Editing a minibinder against an IclR family transcriptional regulator

The target was an IclR family transcriptional regulator from Haloterrigena turkmenica.

Target sequence: MTLRQYTLIHASAVGKAVLAENPMEYVHDIIEGLRRHTQNTLTDRKTLLEELKKIREWGYATTDGESRDGIQAAARVVQGSNQGALGSISIYGPTYNFPSYEIVAETLLPAVDELEEEIRSRWKKEL

Starting binder: EEFAEEPAVVVEVTPNTIEIVNPADGIHVRMSFRYPKKDGKGFKLPESMILRIMRKIQKKLLKR

This is the structural model for those sequences.
């Protein structure tokens, strides 16, 4: 996952999850504009940085209409053993059908943990 | 139809993503890879392993 698209990275669950994996001084240096895509987009630098700290604590990122009205999402980075982040798994869909964040956490986090464990056991030297 | 046991699943594969969706609720599960499939190289991880994990998520969401 690259950080080259600053105007979109703060508004997506994957983008926020990736940002949260970086040291806060690096995040501060690379976010320059926080373009508003919807009424819910985080456009204040302090607010975004506080959100990233929460994402580190929770282990996953969420959005509620922040990139597109009516779409919710959740995402968690998939870590490799030696290569750092390999990517992310996300869940997204219409707000009216989106599961509660408690259900997302009980579902997404263990699934990513399982994938990471399989990577460690089978690809420890390569990934 | 056989929708009673398994969700209706649409699988999409692009150079750096694998995605499934249940069209009944519109909830997508997507794996995005850091390294795109640029030079004809596949994903570093087997697609079947990734899909198994993604289907587990989908199944648990349906049973809630």
């Amino acid at each position: 996952m690259t950080l080259r698209q600053y105007t979109l990275i703060h508004a997506s669950a994957v983008g926020k999850a990736v940002l949260a994996e970086n040291p806060m001084e690096y995040v501060h240096d690379i976010i320059e504009g926080l373009r508003r895509h919807t009424q819910n987009t985080l456009t204040d630098r302090k607010t975004l940085l506080e959100e990233l700290k929460k994402i580190r604590e929770w282990g996953y990122a969420t959005t509620d209409g922040e990139s597109r009205d009516g779409i919710q999402a959740a995402a968690r980075v998939v870590q490799g053993s030696n290569q750092g982040a390999l990517g992310s798994i996300s869940i997204y869909g219409p707000t009216y059908n989106f599961p509660s964040y408690e259900i997302v956490a009980e579902t997404l986090l263990p699934a990513v943990d399982e994938l990471e464990e399989e990577i460690r056991s089978r690809w420890k030297k390569e990934l | 139809e056989e929708f009673a046991e398994e969700p209706a699943v649409v699988v999409e594969v692009t150079p750096n993503t694998i995605e499934i969706v249940n069209p009944a609720d519109g909830i997508h599960v997507r794996m995005s890879f850091r390294y795109p499939k640029k030079d004809g190289k596949g994903f570093k991880l087997p697609e079947s392993m990734i899909l198994r994990i993604m289907r587990k998520i989908q199944k648990k969401l349906l049973k809630r």

All structures and binding changes here were predicted by computer, and none was measured in an experiment.

The first candidate carried Gly26→Asn/Pro46→Leu/Arg64→Gln. In the starting binder, Gly26 grazed target Pro94, Pro46 lay against target Trp123, and Arg64 reached target Asn97, Pro99 and Ile103. The modelled interaction got stronger, and this design became the incumbent. Asn26 settled on target Pro94, Gln64 kept only target Ile103, and Leu46, in the binder's second helix, spread across target Leu86, Ile119, Trp123 and Leu127. Covering that hydrophobic patch probably helped, though no edit was tested alone.

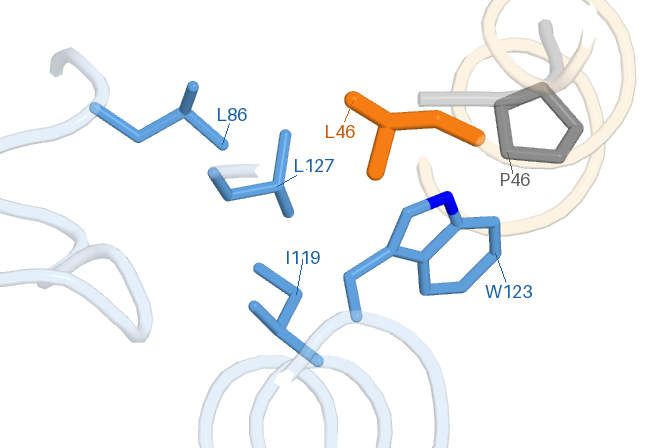
Pro46→Leu beside target Leu86, Ile119, Trp123 and Leu127, with the old side chain gray, the new one orange and target residues blue. Dashes in these pictures mark polar contacts in a single prediction; a bond that most other predictions lack is treated as absent in the text.

Next came Asp25→Tyr/Ile53→Phe/Leu61→Tyr. Loop residue Asp25 had touched target Asn97; in the helix, Ile53 met target Ala111, Glu114 and Leu115, and Leu61 met target Ile91, Pro99 and Thr107. This candidate scored far below the incumbent. Tyr25 preserved the loop's contacts, but Phe53 moved toward target Ile91 while Tyr61 left it, suggesting that the rings crowded this surface.

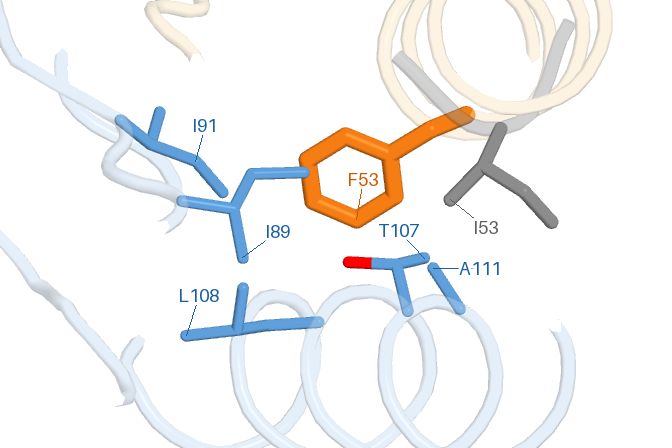
Ile53→Phe near target Ile91, Thr107, Leu108 and Ala111, with the old binder overlaid on the new pose.

In Ser32→Thr/Arg34→Leu/Gly42→Glu, the serine and arginine had offered only backbone hydrogen bonds, to target Ser88 and Leu86, and the glycine skimmed target Trp123. The edits were predicted to improve binding, and all three were carried forward. With the backbone bonds intact, Thr32 added target Val14, and Leu34 nestled against target Val18, Ala85, Leu86 and Gly87. Glu42 stayed peripheral, so nonpolar packing beside the paired strands was the likeliest benefit.

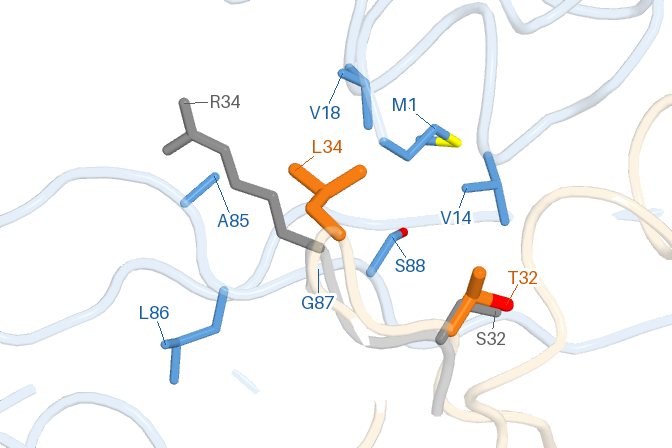
Arg34→Leu and Ser32→Thr with target Val14, Val18, Leu86 and Ser88.

Phe3→Asp/Ile27→Thr/Arg30→Phe changed one position outside the interface and two on the binder's pairing strand. Ile27 had rested on target Gly93, Asn97 and Phe98, and Arg30 hydrogen-bonded to target Tyr92. The modelled interaction weakened. Phe30 added target Val14 but lacked that bond, and Thr27 hardly reached the target. Either loss could have mattered.

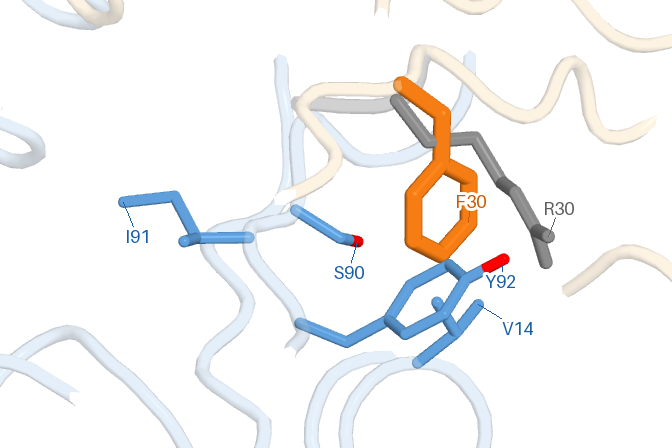
Arg30→Phe with target Val14, Ser90 and Tyr92.

Phe3→Tyr/Ile27→Val/Glu42→Gln shortened the same isoleucine and neutralized the glutamate near target Trp123. It scored below the incumbent. Gln42 now leaned on that tryptophan, but Val27 retained only target Asn97, so even a nonpolar replacement apparently needed more reach.

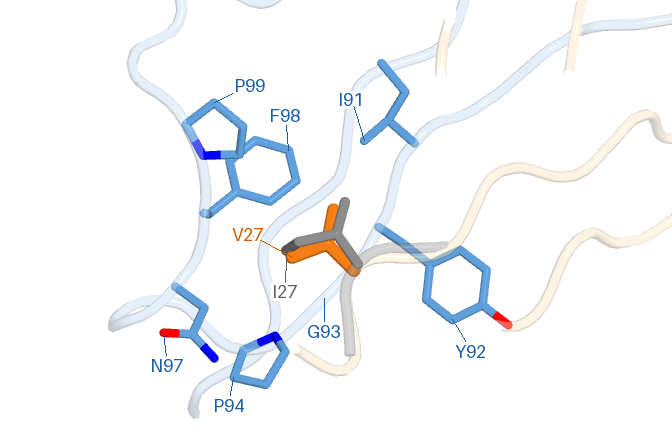
Ile27→Val with target Gly93, Asn97 and Phe98.

Asp25→Gln/Ile27→Phe/Lys56→Tyr replaced two binder residues touching target Asn97 and a lysine salt-bridged to target Glu114. This was predicted to destabilize the complex. Gln25 disengaged, Phe27 lay on target Ile91, Phe98 and Pro99, and Tyr56 met target Ala111. The new packing seemingly did not repay the lost polar contacts.

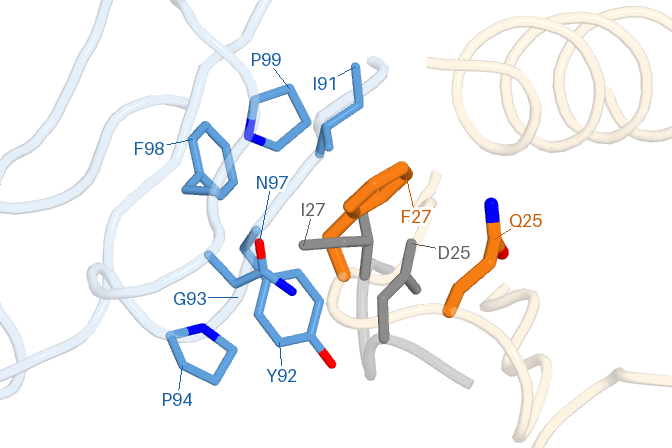
Ile27→Phe and Asp25→Gln with target Ile91, Asn97, Phe98 and Pro99.

Glu6→Ala/Ile27→Glu/Ile57→Glu altered a noncontacting loop residue, the strand isoleucine by target Phe98, and a helix isoleucine on target Ile91, Thr107 and Ala111. The candidate scored far below the incumbent and could not be placed reliably on the target. Burying carboxylates is costly, which offered a plausible reason.

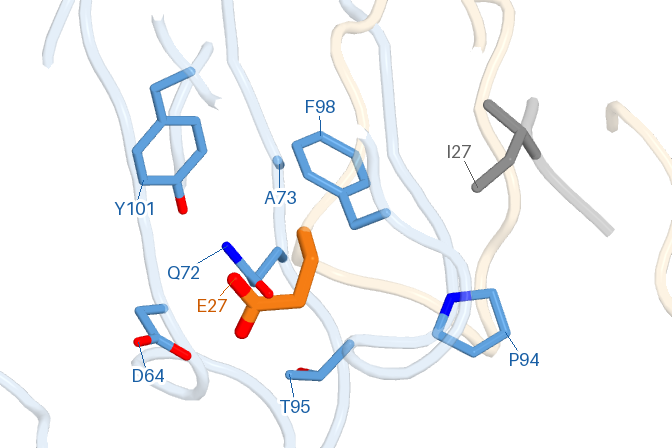
Ile27→Glu overlaid on the earlier design's pose, near target Pro94, Thr95 and Phe98.

Before Asn26→Leu/His28→Ile/Arg52→Tyr, the asparagine touched target Pro94, the histidine hydrogen-bonded to target Tyr92, and the arginine paired with target Glu118. The set was predicted to impair binding. Leu26 and Ile28 kept their neighbors, but the side-chain hydrogen bond and salt bridge vanished, probably at a cost.

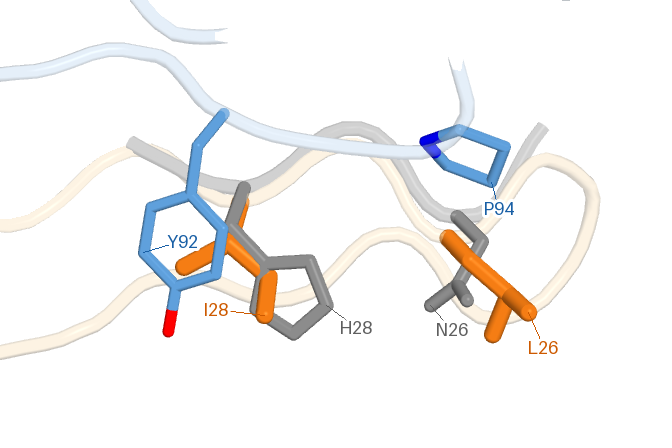
His28→Ile and Asn26→Leu with target Tyr92 and Pro94.

Of the residues edited in Phe3→Tyr/Val10→Ile/Met31→Ser, only Met31 was at the interface, spanning target Val78 and Leu86 through Ile89. The modelled interaction got weaker. Ser31 made only glancing contact, and the other two still made no steady contact, pointing to lost hydrophobic packing along the target's strand.

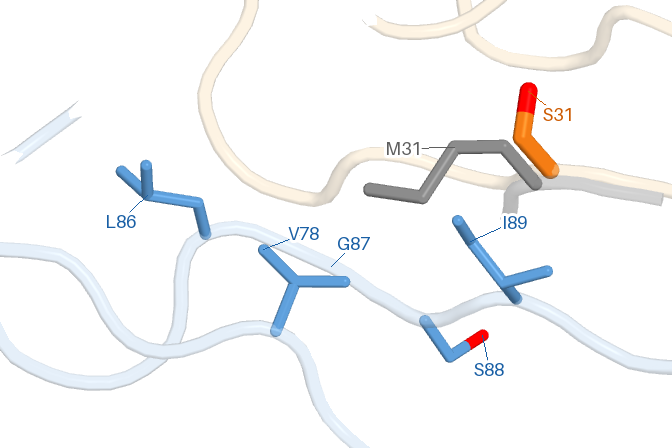
Met31→Ser with target Val78, Leu86 and Ile89.

Val29→Gln/Arg30→His/Phe33→Ile replaced the arginine bonded to target Tyr92 and two residues that merely brushed the target's strand. It scored far below the incumbent. His30 still paired with target Ser90 but lost the hydrogen bond to the tyrosine, while Gln29 and Ile33 stayed marginal. These contacts did not explain so large a drop.

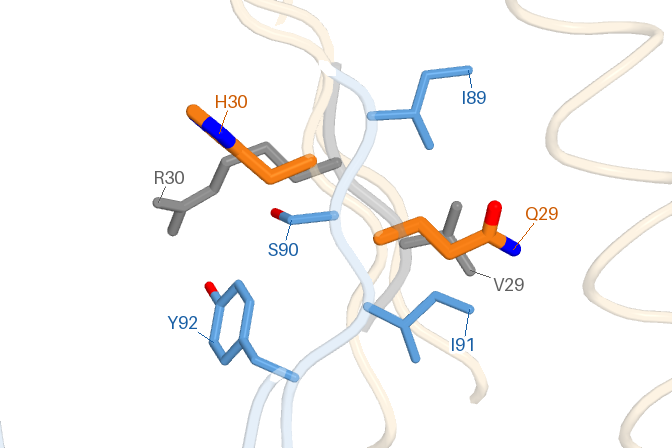
Arg30→His and Val29→Gln with target Ser90, Ile91 and Tyr92.

In Val10→Ala/Tyr35→Leu/Leu61→Phe, the valine had no target partner, the tyrosine touched target Leu86, and the leucine sat among target Ile91, Pro99 and Thr107. The modelled interaction became much weaker. Leu35 loosened its contact, while Phe61 kept the same neighbors. A ring may have fitted poorly there, as with Tyr61, though the contacts left the cause unclear.

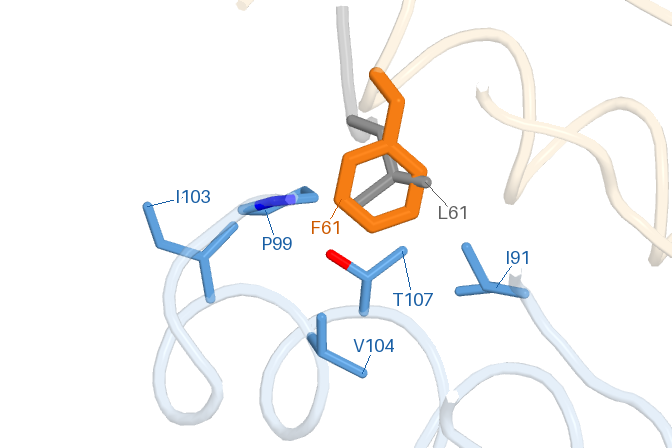
Leu61→Phe with target Ile91, Pro99 and Thr107.

Leu45→Gln/Leu46→Trp/Ile50→Trp reworked helix residues that together covered target Leu115, Ile119, Arg122, Trp123 and Leu127. The edits were predicted to destabilize the complex. Trp50 added target Leu86 and Ile119, but Trp46 lost target Leu127 and Gln45 largely withdrew. Extra bulk apparently could not replace coverage around target Trp123.

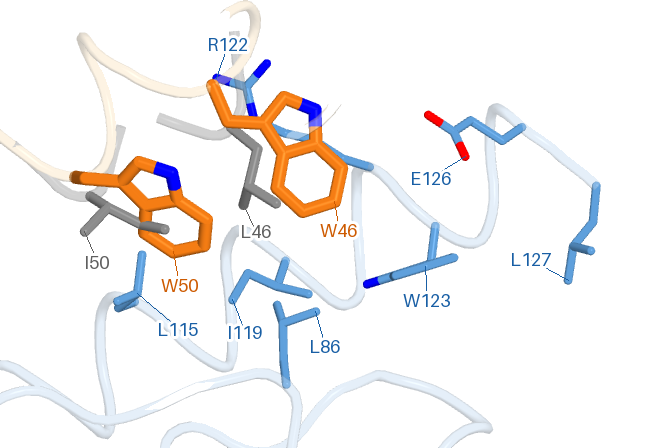
Leu46→Trp and Ile50→Trp with target Leu86, Leu115, Ile119 and Trp123.

Asn26→Arg/Ile53→Ser/Gln64→Asn changed the residues on target Pro94, on target Ala111, Glu114 and Leu115, and on target Ile103, respectively. This candidate scored below the incumbent. Arg26 and Asn64 kept their partners. Ser53 touched target Leu115 and hydrogen-bonded to the backbone of target Ala111, probably a poor trade for isoleucine's nonpolar surface.

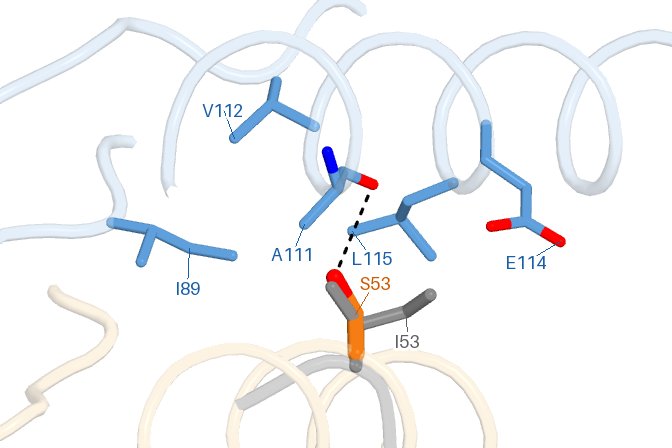
Ile53→Ser with target Ala111, Glu114 and Leu115.

Phe33→Ile/Phe43→Leu/Lys56→Glu involved a faint contact with target Leu86, packing against target Leu127, and the salt bridge to target Glu114. The modelled interaction weakened. Ile33 engaged target Leu86 more closely, but Leu43 and Glu56 had no steady partners. Charge reversal may have turned attraction into repulsion.

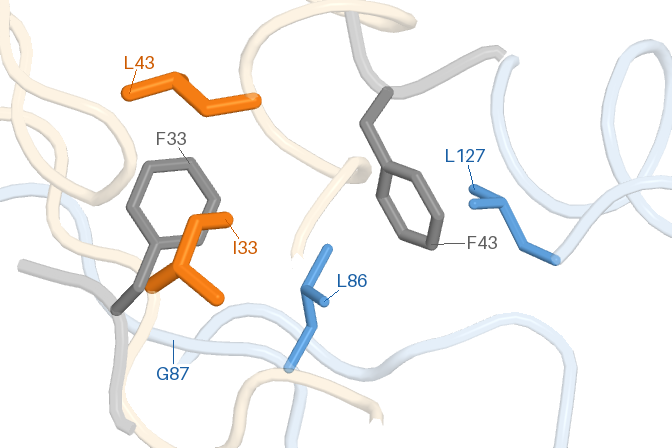
Phe33→Ile and Phe43→Leu with target Leu86, Gly87 and Leu127.

Leu46→Tyr/Ile50→Val/Ile57→Asn ran along the helix face, where the old residues met target Trp123, Leu115 and Ile91, among others. It was predicted to impair binding severely. Val50 kept its partner, but Tyr46 left target Trp123 and Leu127, and Asn57 held only target Ala111. As with Glu57, polarity likely suited this site badly.

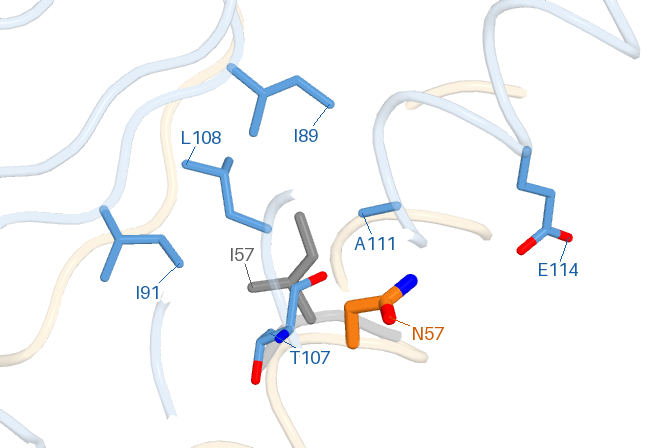
Ile57→Asn with target Ile91, Thr107 and Ala111.

Glu19→Ala/Ile50→Lys/Leu61→Asp replaced a hydrogen-bond partner of target Tyr92 and the aliphatic residues on target Leu115 and Pro99. The result scored far below the incumbent. The binder shifted, and all three positions lost nearly all contact, plausibly because charges on the helix's hydrophobic face resisted burial.

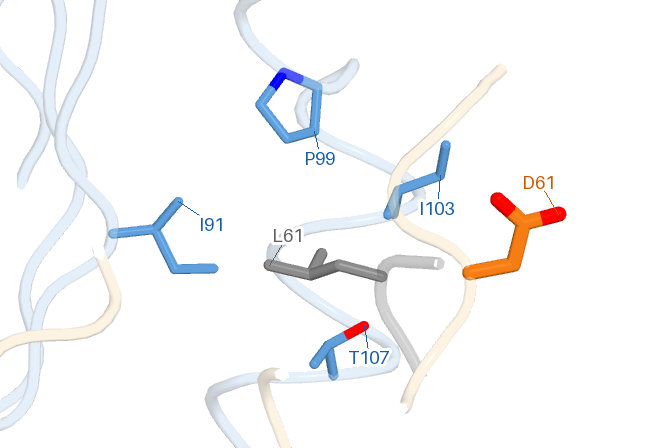
Leu61→Asp with target Ile91, Pro99, Ile103 and Thr107.

Phe3→Tyr/Ile27→Trp/Ile50→Leu exchanged a noncontacting residue and the isoleucines by target Phe98 and Leu115. The modelled interaction got weaker. Leu50 kept its contact, while Trp27 traded target Gly93, Asn97 and Phe98 for target Ile91 and Pro99. Shape, beyond hydrophobicity alone, seemed to matter at binder position 27.

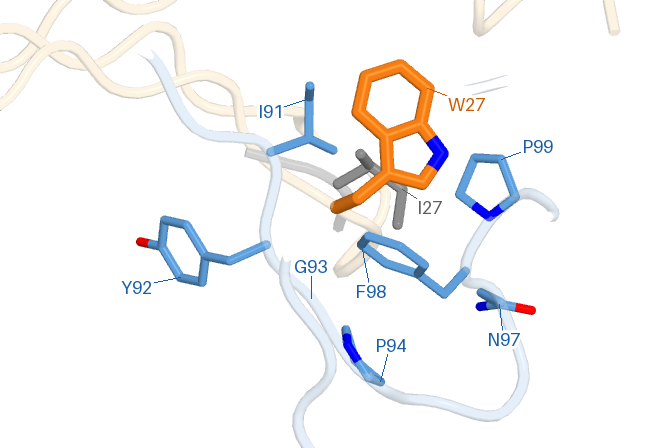
Ile27→Trp with target Ile91, Asn97, Phe98 and Pro99.

Glu19→Gln/Leu34→Asp/Lys56→Phe affected the contacts with target Tyr92, the patch around target Val18, and target Glu114. This was predicted to destabilize the complex. Gln19 and Asp34 preserved their hydrogen bonds, but Asp34 gave up target Val18, Ala85 and Gly87, and Phe56 could form no salt bridge. Both losses may have contributed.

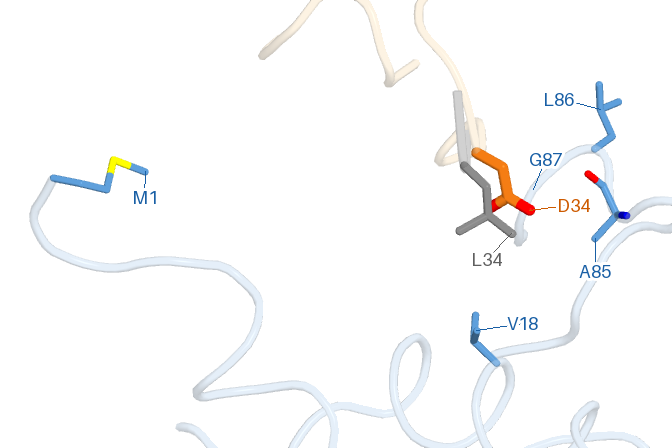
Leu34→Asp with target Val18, Ala85, Leu86 and Gly87.

Asp25→Pro/Ile27→Arg/Lys56→Tyr again replaced residues touching target Asn97 and Glu114. The modelled interaction became far weaker, and the binder moved. Pro25 lost contact, Arg27 reached target Pro99 and the backbone of target Asn97, and Tyr56 lay on target Ala111. A stiffened loop, a charge at a packing site and the missing salt bridge were all possible causes.

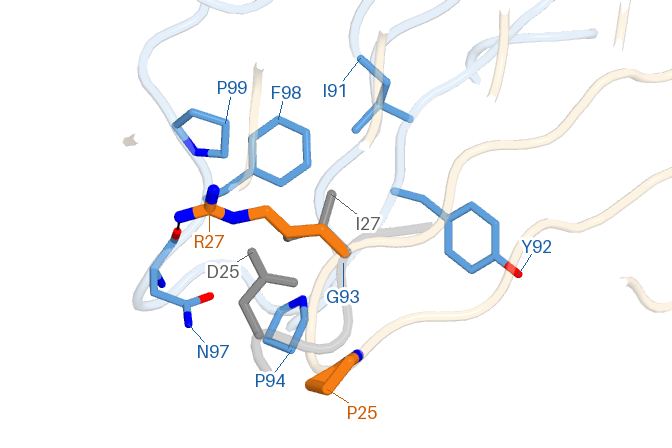
Ile27→Arg and Asp25→Pro with target Asn97, Phe98 and Pro99.

The best design overall was the third candidate, which carried Gly26→Asn/Ser32→Thr/Arg34→Leu/Gly42→Glu/Pro46→Leu/Arg64→Gln. It scored above the start, with a confidently predicted interface.

Final binder: EEFAEEPAVVVEVTPNTIEIVNPADNIHVRMTFLYPKKDGKEFKLLESMILRIMRKIQKKLLKQ

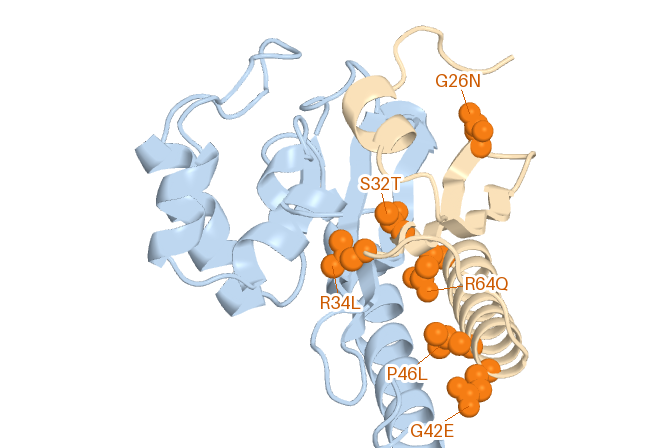
The final complex, with the target pale blue, the binder pale orange and side chains that differ from the start as orange spheres.

The predictions favored a binder strand whose backbone, at positions 28, 30, 32 and 34, paired with target Tyr92, Ser90, Ser88 and Leu86. Around that pairing, they favored nonpolar packing from binder Ile27, Met31, Thr32 and Leu34, and hydrogen bonds from binder Glu19, His28 and Arg30 to target Tyr92. On the binder's helix, they favored medium aliphatic side chains at Leu46, Ile50, Ile53, Ile57 and Leu61, with positive Arg52 and Lys56 facing target Glu118 and Glu114. Because edits came in groups, each preference remained an inference. The predictions argued against polar, charged or aromatic residues on that aliphatic face, against smaller, bulkier or charged replacements for binder Ile27, and against trading salt bridges for extra hydrophobic surface.